# Mutations at a nanobody interface with an IreB family protein

The target was an IreB family regulatory phosphoprotein from Oscillospiraceae, possibly represented here by only one domain.

Target sequence: MRIMENENRANLLRVHEALQEKGYNPIGQIVGYLLTEDPTYITNHLGARKLIRKIDRYHLLEDIVACYFNGHEK

The binder was a 126-residue nanobody (VHH), numbered sequentially along its chain rather than by an antibody scheme.

Starting sequence: QVQLVESGGGLVQAGGSLRLSCAVSGRTSGISWMGWFRQAPGKEREFVATISRIDGSTLYADSVKGRFTISRDTAKNMVFLQMNSLKIEDTALYYCAVAGPFSKLPLSSVGAYAYWGQGTQVTVSS

A model of the two together, with the target as the first chain:
């Protein structure tokens, strides 16, 4: 579980960087992908589209929901 | 369902400053980025600056970096553009615009923005 969380986070940080470098809305594009599974939300720049596909969507969403209930800390 | 009202435009001498304001009202829950574009006569609408409603991240056109500062007041749903060291080429109609969360286009693209104001004129004289 912790190893999977570190890998998801590392991949998301790289996806965020690639989106930001290309002038996209990184949070919006990642959320759009999570809601739709449409890979065209994620740029090919820096291999980000391949990276986002490595993320286990269910576990990522579970982590996000859990983090939300931990409050304003994050 | 979103309304944008710009203010603060006017006539200013080169080297001067102006501050533009944009009040955003209506259904604002879907707004992710708030930005400024400008259009000089005979030219296409040009990206100036944009700011994230969520985390305050910014993006500027190269032509305005270091001279213009975008800011926001999240409580009042307002966005501002502080324009310093104004040049004659900054003369344009300045539009406020807001982007939803799900556009696939770059934030510098006109197409990323769903709602637009009527614009406020900025005229820089020598």
């Amino acid at each position: 579980m912790r190893i999977m969380e570190n890998e998801n986070r590392a991949n998301l940080l790289r996806v965020h960087e690639a989106l930001q470098e290309k002038g996209y809305n990184p949070i919006g594009q990642i959320v759009g992908y999570l809601l739709t599974e449409d890979p065209t939300y994620i740029t090919n720049h820096l291999g980000a589209r391949k990276l986002i596909r490595k993320i286990d969507r269910y576990h990522l969403l579970e982590d996000i929901v859990a983090c939300y209930f931990n409050g304003h800390e994050k | 369902q979103v309304q944008l009202v710009e203010s603060g435009g006017g006539l200013v001498q080169a080297g001067g400053s102006l501050r533009l304001s944009c009040a955003v009202s209506g259904r604002t829950s879907g707004i992710s980025w708030m930005g400024w574009f400008r259009q000089a006569p005979g030219k296409e609408r040009e990206f100036v600056a944009t700011i994230s409603r969520i985390d305050g991240s910014t993006l500027y056109a190269d032509s305005v970096k270091g001279r213009f500062t975008i800011s926001r007041d999240t409580a009042k749903n307002m966005v501002f553009l502080q324009m310093n060291s104004l040049k004659i080429e900054d003369t344009a109609l300045y539009y406020c615009a807001v982007a939803g969360p799900f556009s696939k286009l770059p934030l510098s693209s006109v197409g990323a923005y769903a709602y637009w104001g009527q614009g406020t004129q900025v005229t820089v004289s020598s």

The site on the target comprised the loop residues Gly23, Tyr24, Asn25 and Asp38, and the helical residues Gln20, Lys22, Pro26, Ile27, Gln29, Gly32, Leu35, Thr40 and Tyr41. All structures and outcomes below were computed, and none came from an assay. Each trial mutated the best binder so far, called the parent sequence, and was compared with it.

## CDR3 and the surroundings of target Asn25

Trial 1 introduced S103L+K104P in CDR3. Ser103 had grazed target Gln29, while Lys104 had formed a salt bridge with target Asp38, hydrogen-bonded to Thr40 and rested against Tyr41. Applied to this binder, the pair yielded a looser predicted binder, and the parent was kept. The variant could not be placed reliably on the target. Proline lacks lysine's charge and reach, a plausible cause, although Leu103 may have contributed.

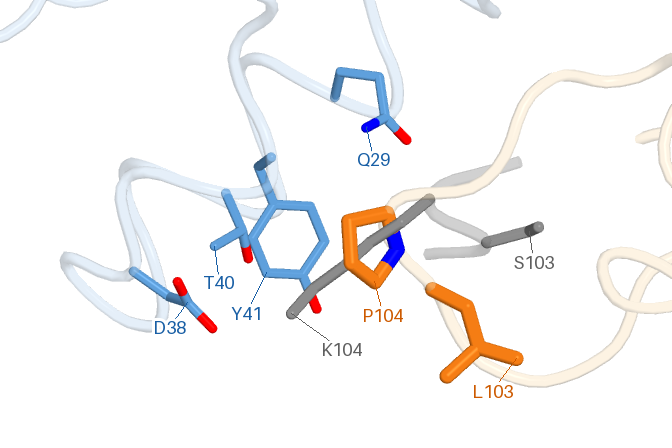
S103L+K104P near target Gln29, Asp38, Thr40 and Tyr41, with old side chains gray, new ones orange and target residues blue. The close-ups each come from a single predicted structure, whose polar contacts are dashed; a bond that most other predictions lack is treated as absent in the text.

Trial 2 made A99E at a CDR3 position with no persistent target contact. In this variant, predicted recognition of the target was improved, and it became the parent sequence. Glu99 lay against target Asn25 and hydrogen-bonded to it, joining binder Ser32 and Trp33 around that residue. The longer side chain probably bridged a gap that alanine could not, and its carboxylate suits an asparagine's hydrogen-bond donors.

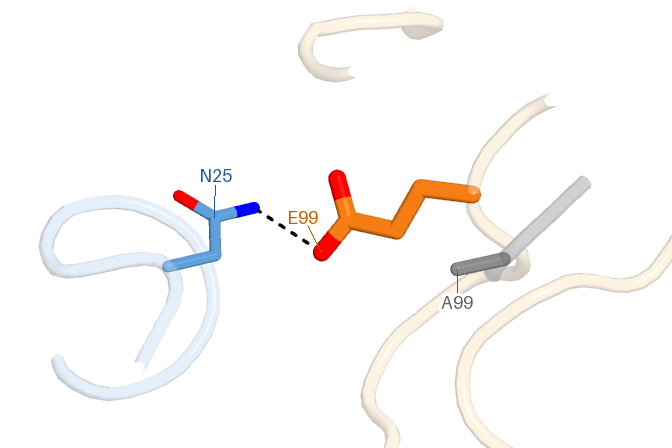
A99E beside target Asn25.

Trial 3 combined S57R+E99S, changing a CDR2 serine that brushed target Gln20 and the glutamate bonded to target Asn25. Computed affinity moved sharply downward, so the parent remained. Arg57 formed a salt bridge with target Glu17, and both it and binder Trp33 met Gln20. However, Ser99 only skimmed Asn25, and binder Phe102 lost a backbone hydrogen bond that it had made to target Tyr41 in the parent. The new peripheral contacts apparently did not offset these losses, though neither mutation was tested alone.

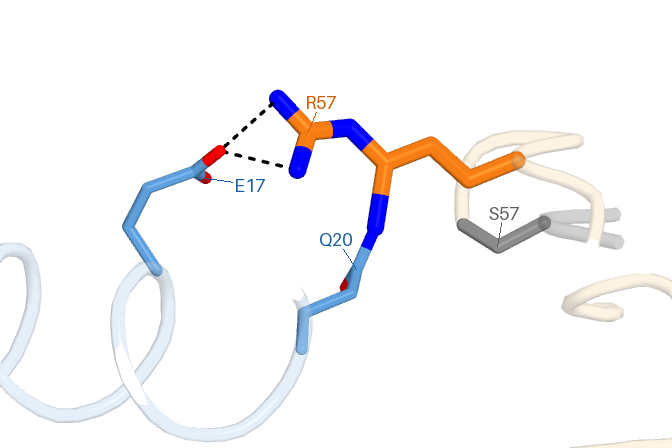
S57R with target Glu17 and Gln20.

Trial 4 introduced W33R+R53W+E99L+S108T. Trp33 in CDR1 and Glu99 had both leaned against and hydrogen-bonded to target Asn25, whereas Arg53 and Ser108 had no regular target partner. The binder was predicted to hold the target far less firmly and was discarded. No dependable complex emerged. Replacing both Asn25 partners was the likeliest cause, but the individual effects were unresolved.

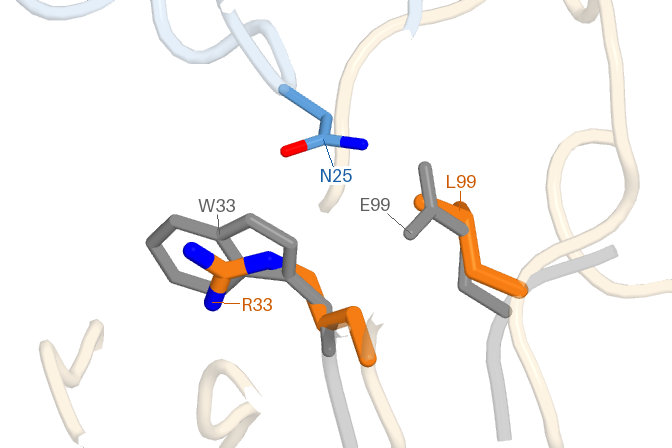
W33R+E99L around target Asn25.

## CDR2 and the contacts along CDR3

Trial 5 tested I54W in CDR2, where isoleucine had lightly touched target Ile27. It yielded a predicted binder about equivalent to the parent and was not retained. Trp54 found no lasting contact, suggesting that this edge position accommodated bulk without benefiting from it in this background.

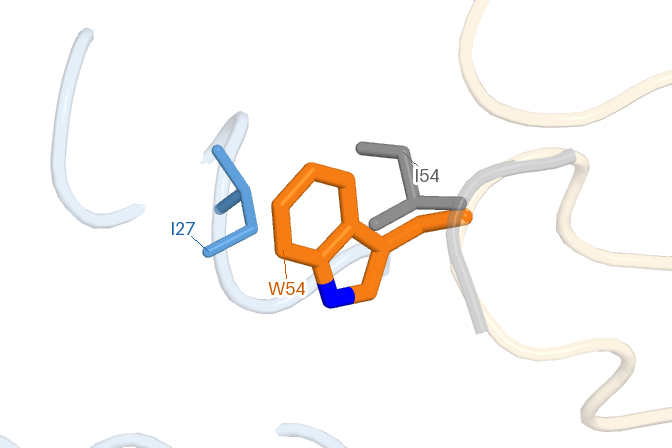
I54W near target Ile27.

Trial 6 combined S32A+W33L+K104P+L105P. Ser32 and Trp33 had hydrogen-bonded to target Asn25, Lys104 had engaged target Asp38, Thr40 and Tyr41, and Leu105 had grazed target Tyr24. Predicted recognition was much poorer than in the parent, which was kept. The binding mode became uncertain. Polar groups had been removed from both CDR1 and CDR3, and consecutive prolines may also have distorted the latter loop.

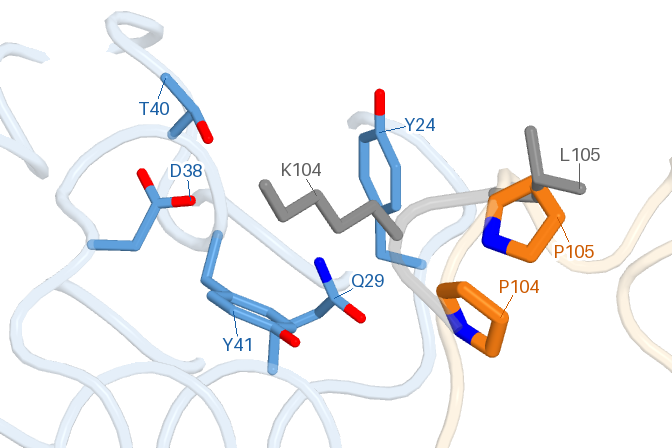
K104P+L105P laid onto the earlier design's pose, with target Tyr24, Gln29, Asp38, Thr40 and Tyr41.

Trial 7 introduced W33T+F102M+K104V+L107H. Besides Trp33 and Lys104, with the contacts just described, it replaced Phe102, which lay against target Leu35 and bonded through its backbone to Tyr41. It also replaced Leu107, which covered target Gly23, Tyr24 and Asn25 and shared a main-chain hydrogen bond with Gly23. Modelled affinity moved steeply downward, and the variant was dropped. Its position on the target was unresolved, probably because so much of the interface had changed at once.

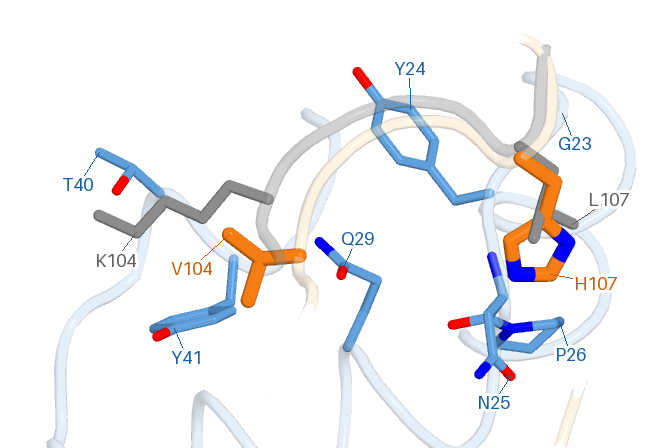
K104V+L107H laid onto the earlier design's pose, with target Gly23, Tyr24, Asn25, Pro26, Gln29, Thr40 and Tyr41.

Trial 8 made V110I at a CDR3 position that lacked sustained target contact. The binder was expected to hold the target about as firmly, and the parent stood. Ile110 also stayed clear of the target, so its extra carbon presumably had nothing to engage.

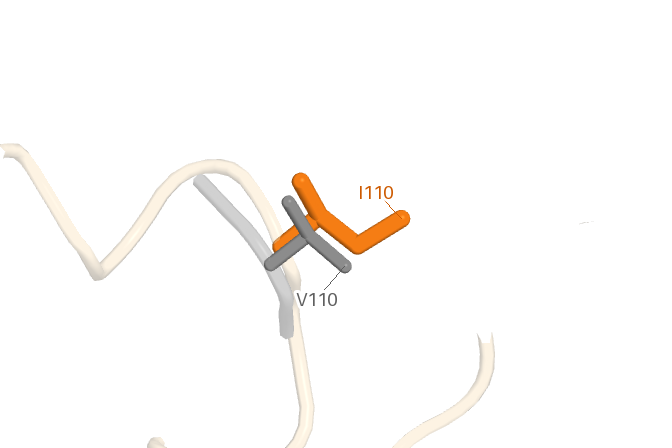
V110I, with no target residue close enough to be drawn.

Trial 9 combined I54W+L59G+F102L+P106M. In CDR2, Ile54 and Leu59 had brushed target Ile27 and Gly23, respectively. In CDR3, Phe102 had contacted target Leu35 and Tyr41, and Pro106 had rested on target Tyr24. The combination yielded a tighter predicted binder and became the parent sequence. Trp54 now settled against Ile27, Met106 maintained the Tyr24 contact, and Gly59 made none. Leu102 kept the backbone bond to Tyr41 but not the Leu35 contact, and binder Leu107 no longer nestled against Gly23. Better nonpolar fit at Ile27 or Tyr24 might explain the gain, but I54W alone had been neutral and no single mutation could be credited.

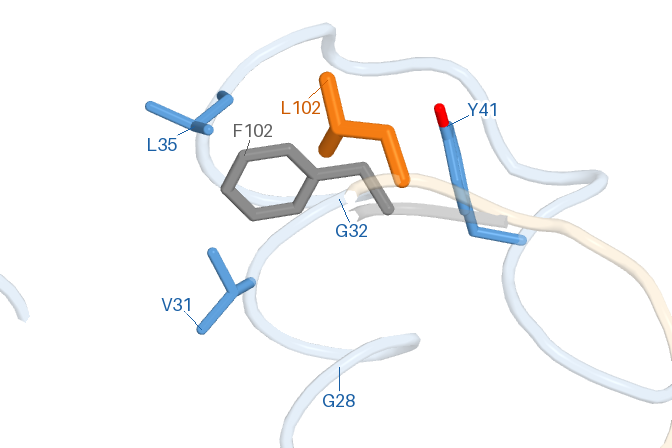
F102L among target Gly28, Val31, Gly32, Leu35 and Tyr41.

Trial 10 introduced K104V+L107M, replacing the lysine paired with target Asp38 and the leucine lying across target Tyr24 and Asn25. Computed recognition was far poorer, and the parent was retained. No credible arrangement of the complex was found. Methionine preserves much of leucine's character, whereas valine can form neither the salt bridge nor the side-chain bond to target Thr40, making K104V the stronger suspect.

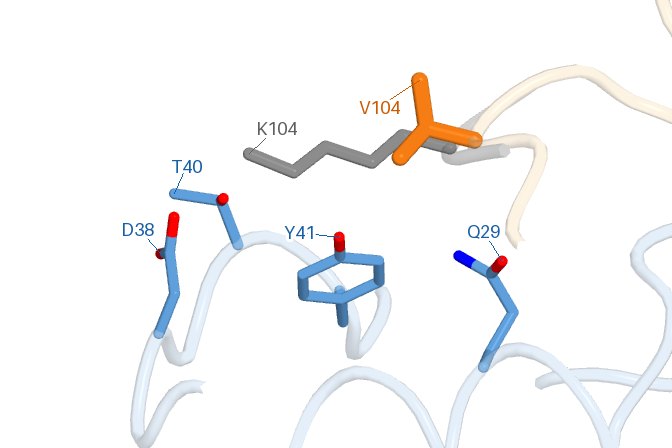
K104V facing target Gln29, Asp38, Thr40 and Tyr41.

## CDR1 and the target's Gly23–Asn25 loop

Trial 11 tested W33L alone, removing the indole side chain that lay against and hydrogen-bonded to target Asn25. Predicted affinity moved far downward, and the mutation was rejected. The binder no longer adopted a well-defined position. Leucine offers neither a broad aromatic face nor a side-chain hydrogen-bond donor, so hydrophobicity alone appeared insufficient. This result could also account for much of the loss in earlier variants lacking Trp33.

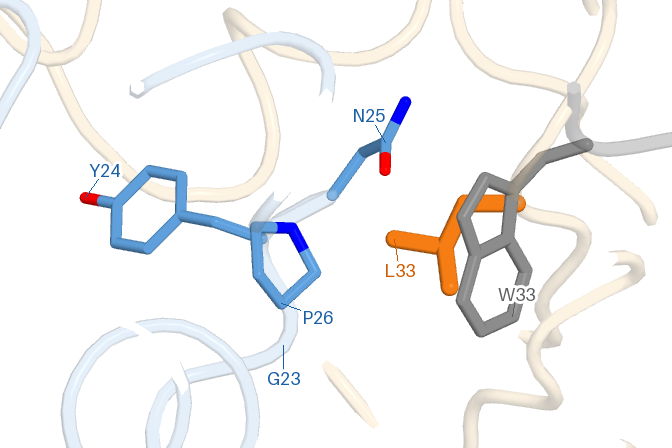
W33L beside target Gly23, Tyr24, Asn25 and Pro26.

Trial 12 paired W33R+E99A, again changing both residues that enclosed and bonded to target Asn25. The binder was predicted to hold the target much less firmly, leaving the parent in place. The complex was again poorly defined. Because the starting design had docked with Ala99, Arg33 was probably the larger problem. Arginine can donate hydrogen bonds, but its flexible, charged chain seemed a poor substitute for the rigid ring.

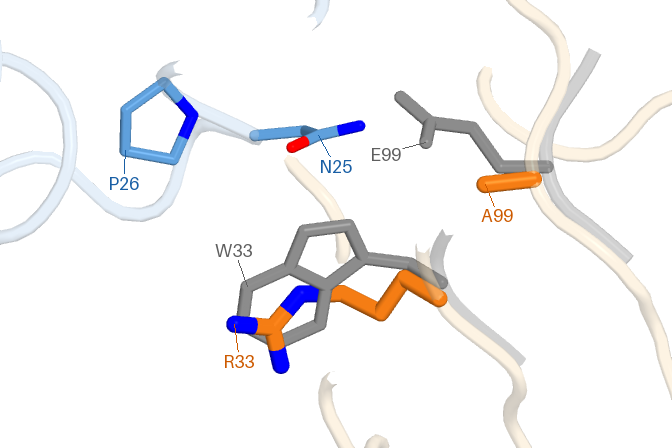
W33R+E99A near target Asn25 and Pro26.

Trial 13 introduced G30I+G59L, replacing glycines in CDR1 and CDR2 that had no stable target contact and restoring the original Leu59. This yielded a tighter modelled binder, which became the parent sequence. Ile30 remained out of contact, Leu59 grazed target Gly23, and binder Leu107 regained its close fit against Gly23. Leu59 may have buttressed Leu107, since that fit had disappeared when Gly59 was introduced. Any contribution from Ile30 could not be separated.

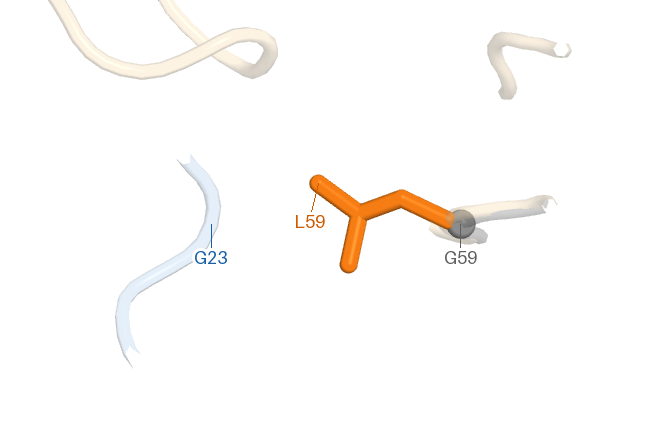
G59L next to target Gly23.

## CDR3 from position 102 onward

Trial 14 made L102I. In this parent, Leu102 lay against target Leu35 and formed the backbone hydrogen bond to Tyr41. Predicted recognition was about equal to that of the parent, which was kept. Ile102 exchanged those interactions for nonpolar contacts with target Val31 and Tyr41, suggesting that this hydrophobic patch accepted either shape.

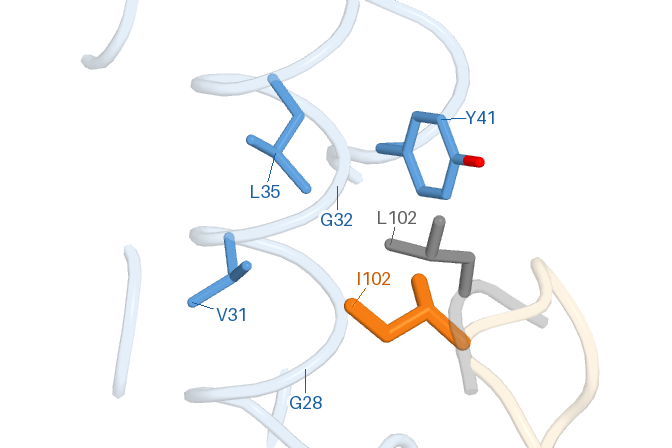
L102I among target Gly28, Val31, Gly32, Leu35 and Tyr41.

Trial 15 combined L102I+V110I, changing the same leucine together with the valine that lay away from the target. Computed affinity essentially did not move, and neither mutation was adopted. Ile102 again met target Val31 and Tyr41, and Ile110 stayed unengaged, consistent with each mutation's neutrality alone.

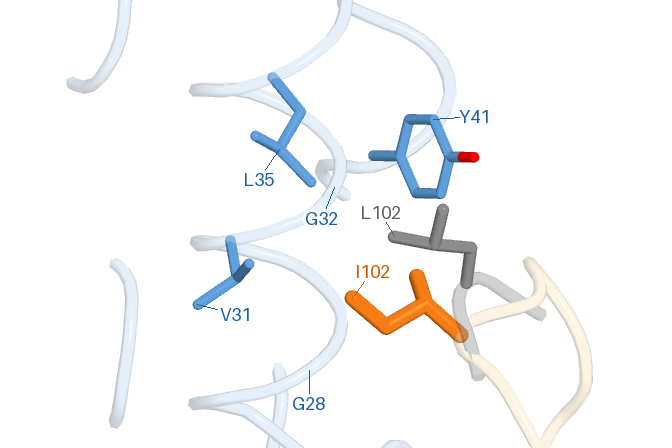
L102I in the double variant, with target Gly28, Val31, Gly32, Leu35 and Tyr41.

Trial 16 introduced S103W+L107S. Ser103 had skimmed target Gln29 and Tyr41, while Leu107 had covered target Gly23, Tyr24 and Asn25. The binder was predicted to hold the target far less firmly and was set aside. Trp103 gained a backbone hydrogen bond to Gln29. Ser107 preserved the main-chain bond to Gly23 but lost leucine's side-chain contacts, and binder Glu99 no longer pressed against Asn25. The backbone bond probably needed nonpolar support, although the bulky Trp103 could also have been responsible.

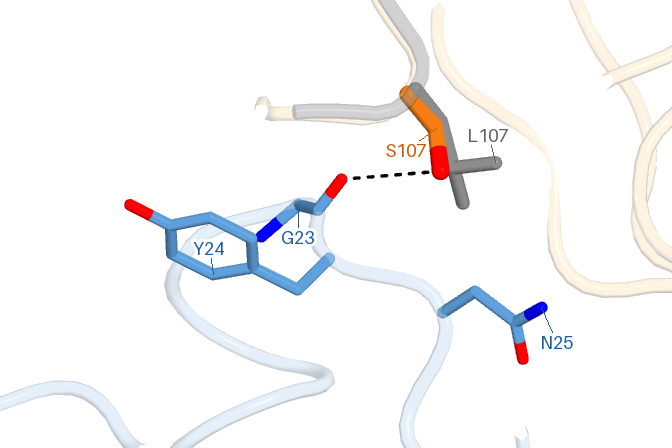
L107S against target Gly23, Tyr24 and Asn25.

## What the target favored

The best design came from trial 13 and carried G30I+I54W+A99E+F102L+P106M. Its predicted binding was far better than that of the starting design, with moderate confidence in the modelled interface.

Final sequence: QVQLVESGGGLVQAGGSLRLSCAVSGRTSIISWMGWFRQAPGKEREFVATISRWDGSTLYADSVKGRFTISRDTAKNMVFLQMNSLKIEDTALYYCAVEGPLSKLMLSSVGAYAYWGQGTQVTVSS

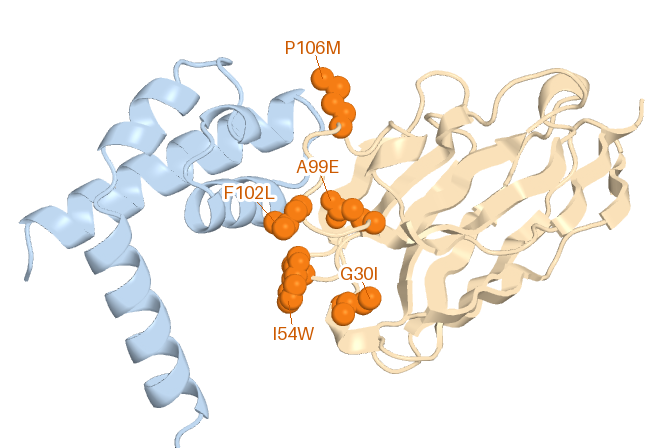
The final complex, with the target pale blue, the binder pale orange and side chains differing from the start shown as orange spheres.

The predictions favored surrounding target Asn25 with hydrogen-bonding partners: binder Ser32, the aromatic Trp33 and the long, acidic Glu99. Trp33 and Glu99 had the clearest support, each from a single mutation. The predictions also favored a long, positively charged Lys104 toward target Asp38, Thr40 and Tyr41, and a hydrophobic Leu107 over the target's Gly23–Asn25 loop, although neither was mutated alone.

Elsewhere, leucine or isoleucine suited binder position 102, and Trp54 and Met106 supplied nonpolar contacts with target Ile27 and Tyr24 whose separate value was uncertain. Enlarging Val110 offered no predicted gain. The changes to avoid, on these predictions, were replacing Trp33, removing the charge at 104, shrinking Leu107, and trading the Asn25 contacts for a salt bridge at the rim.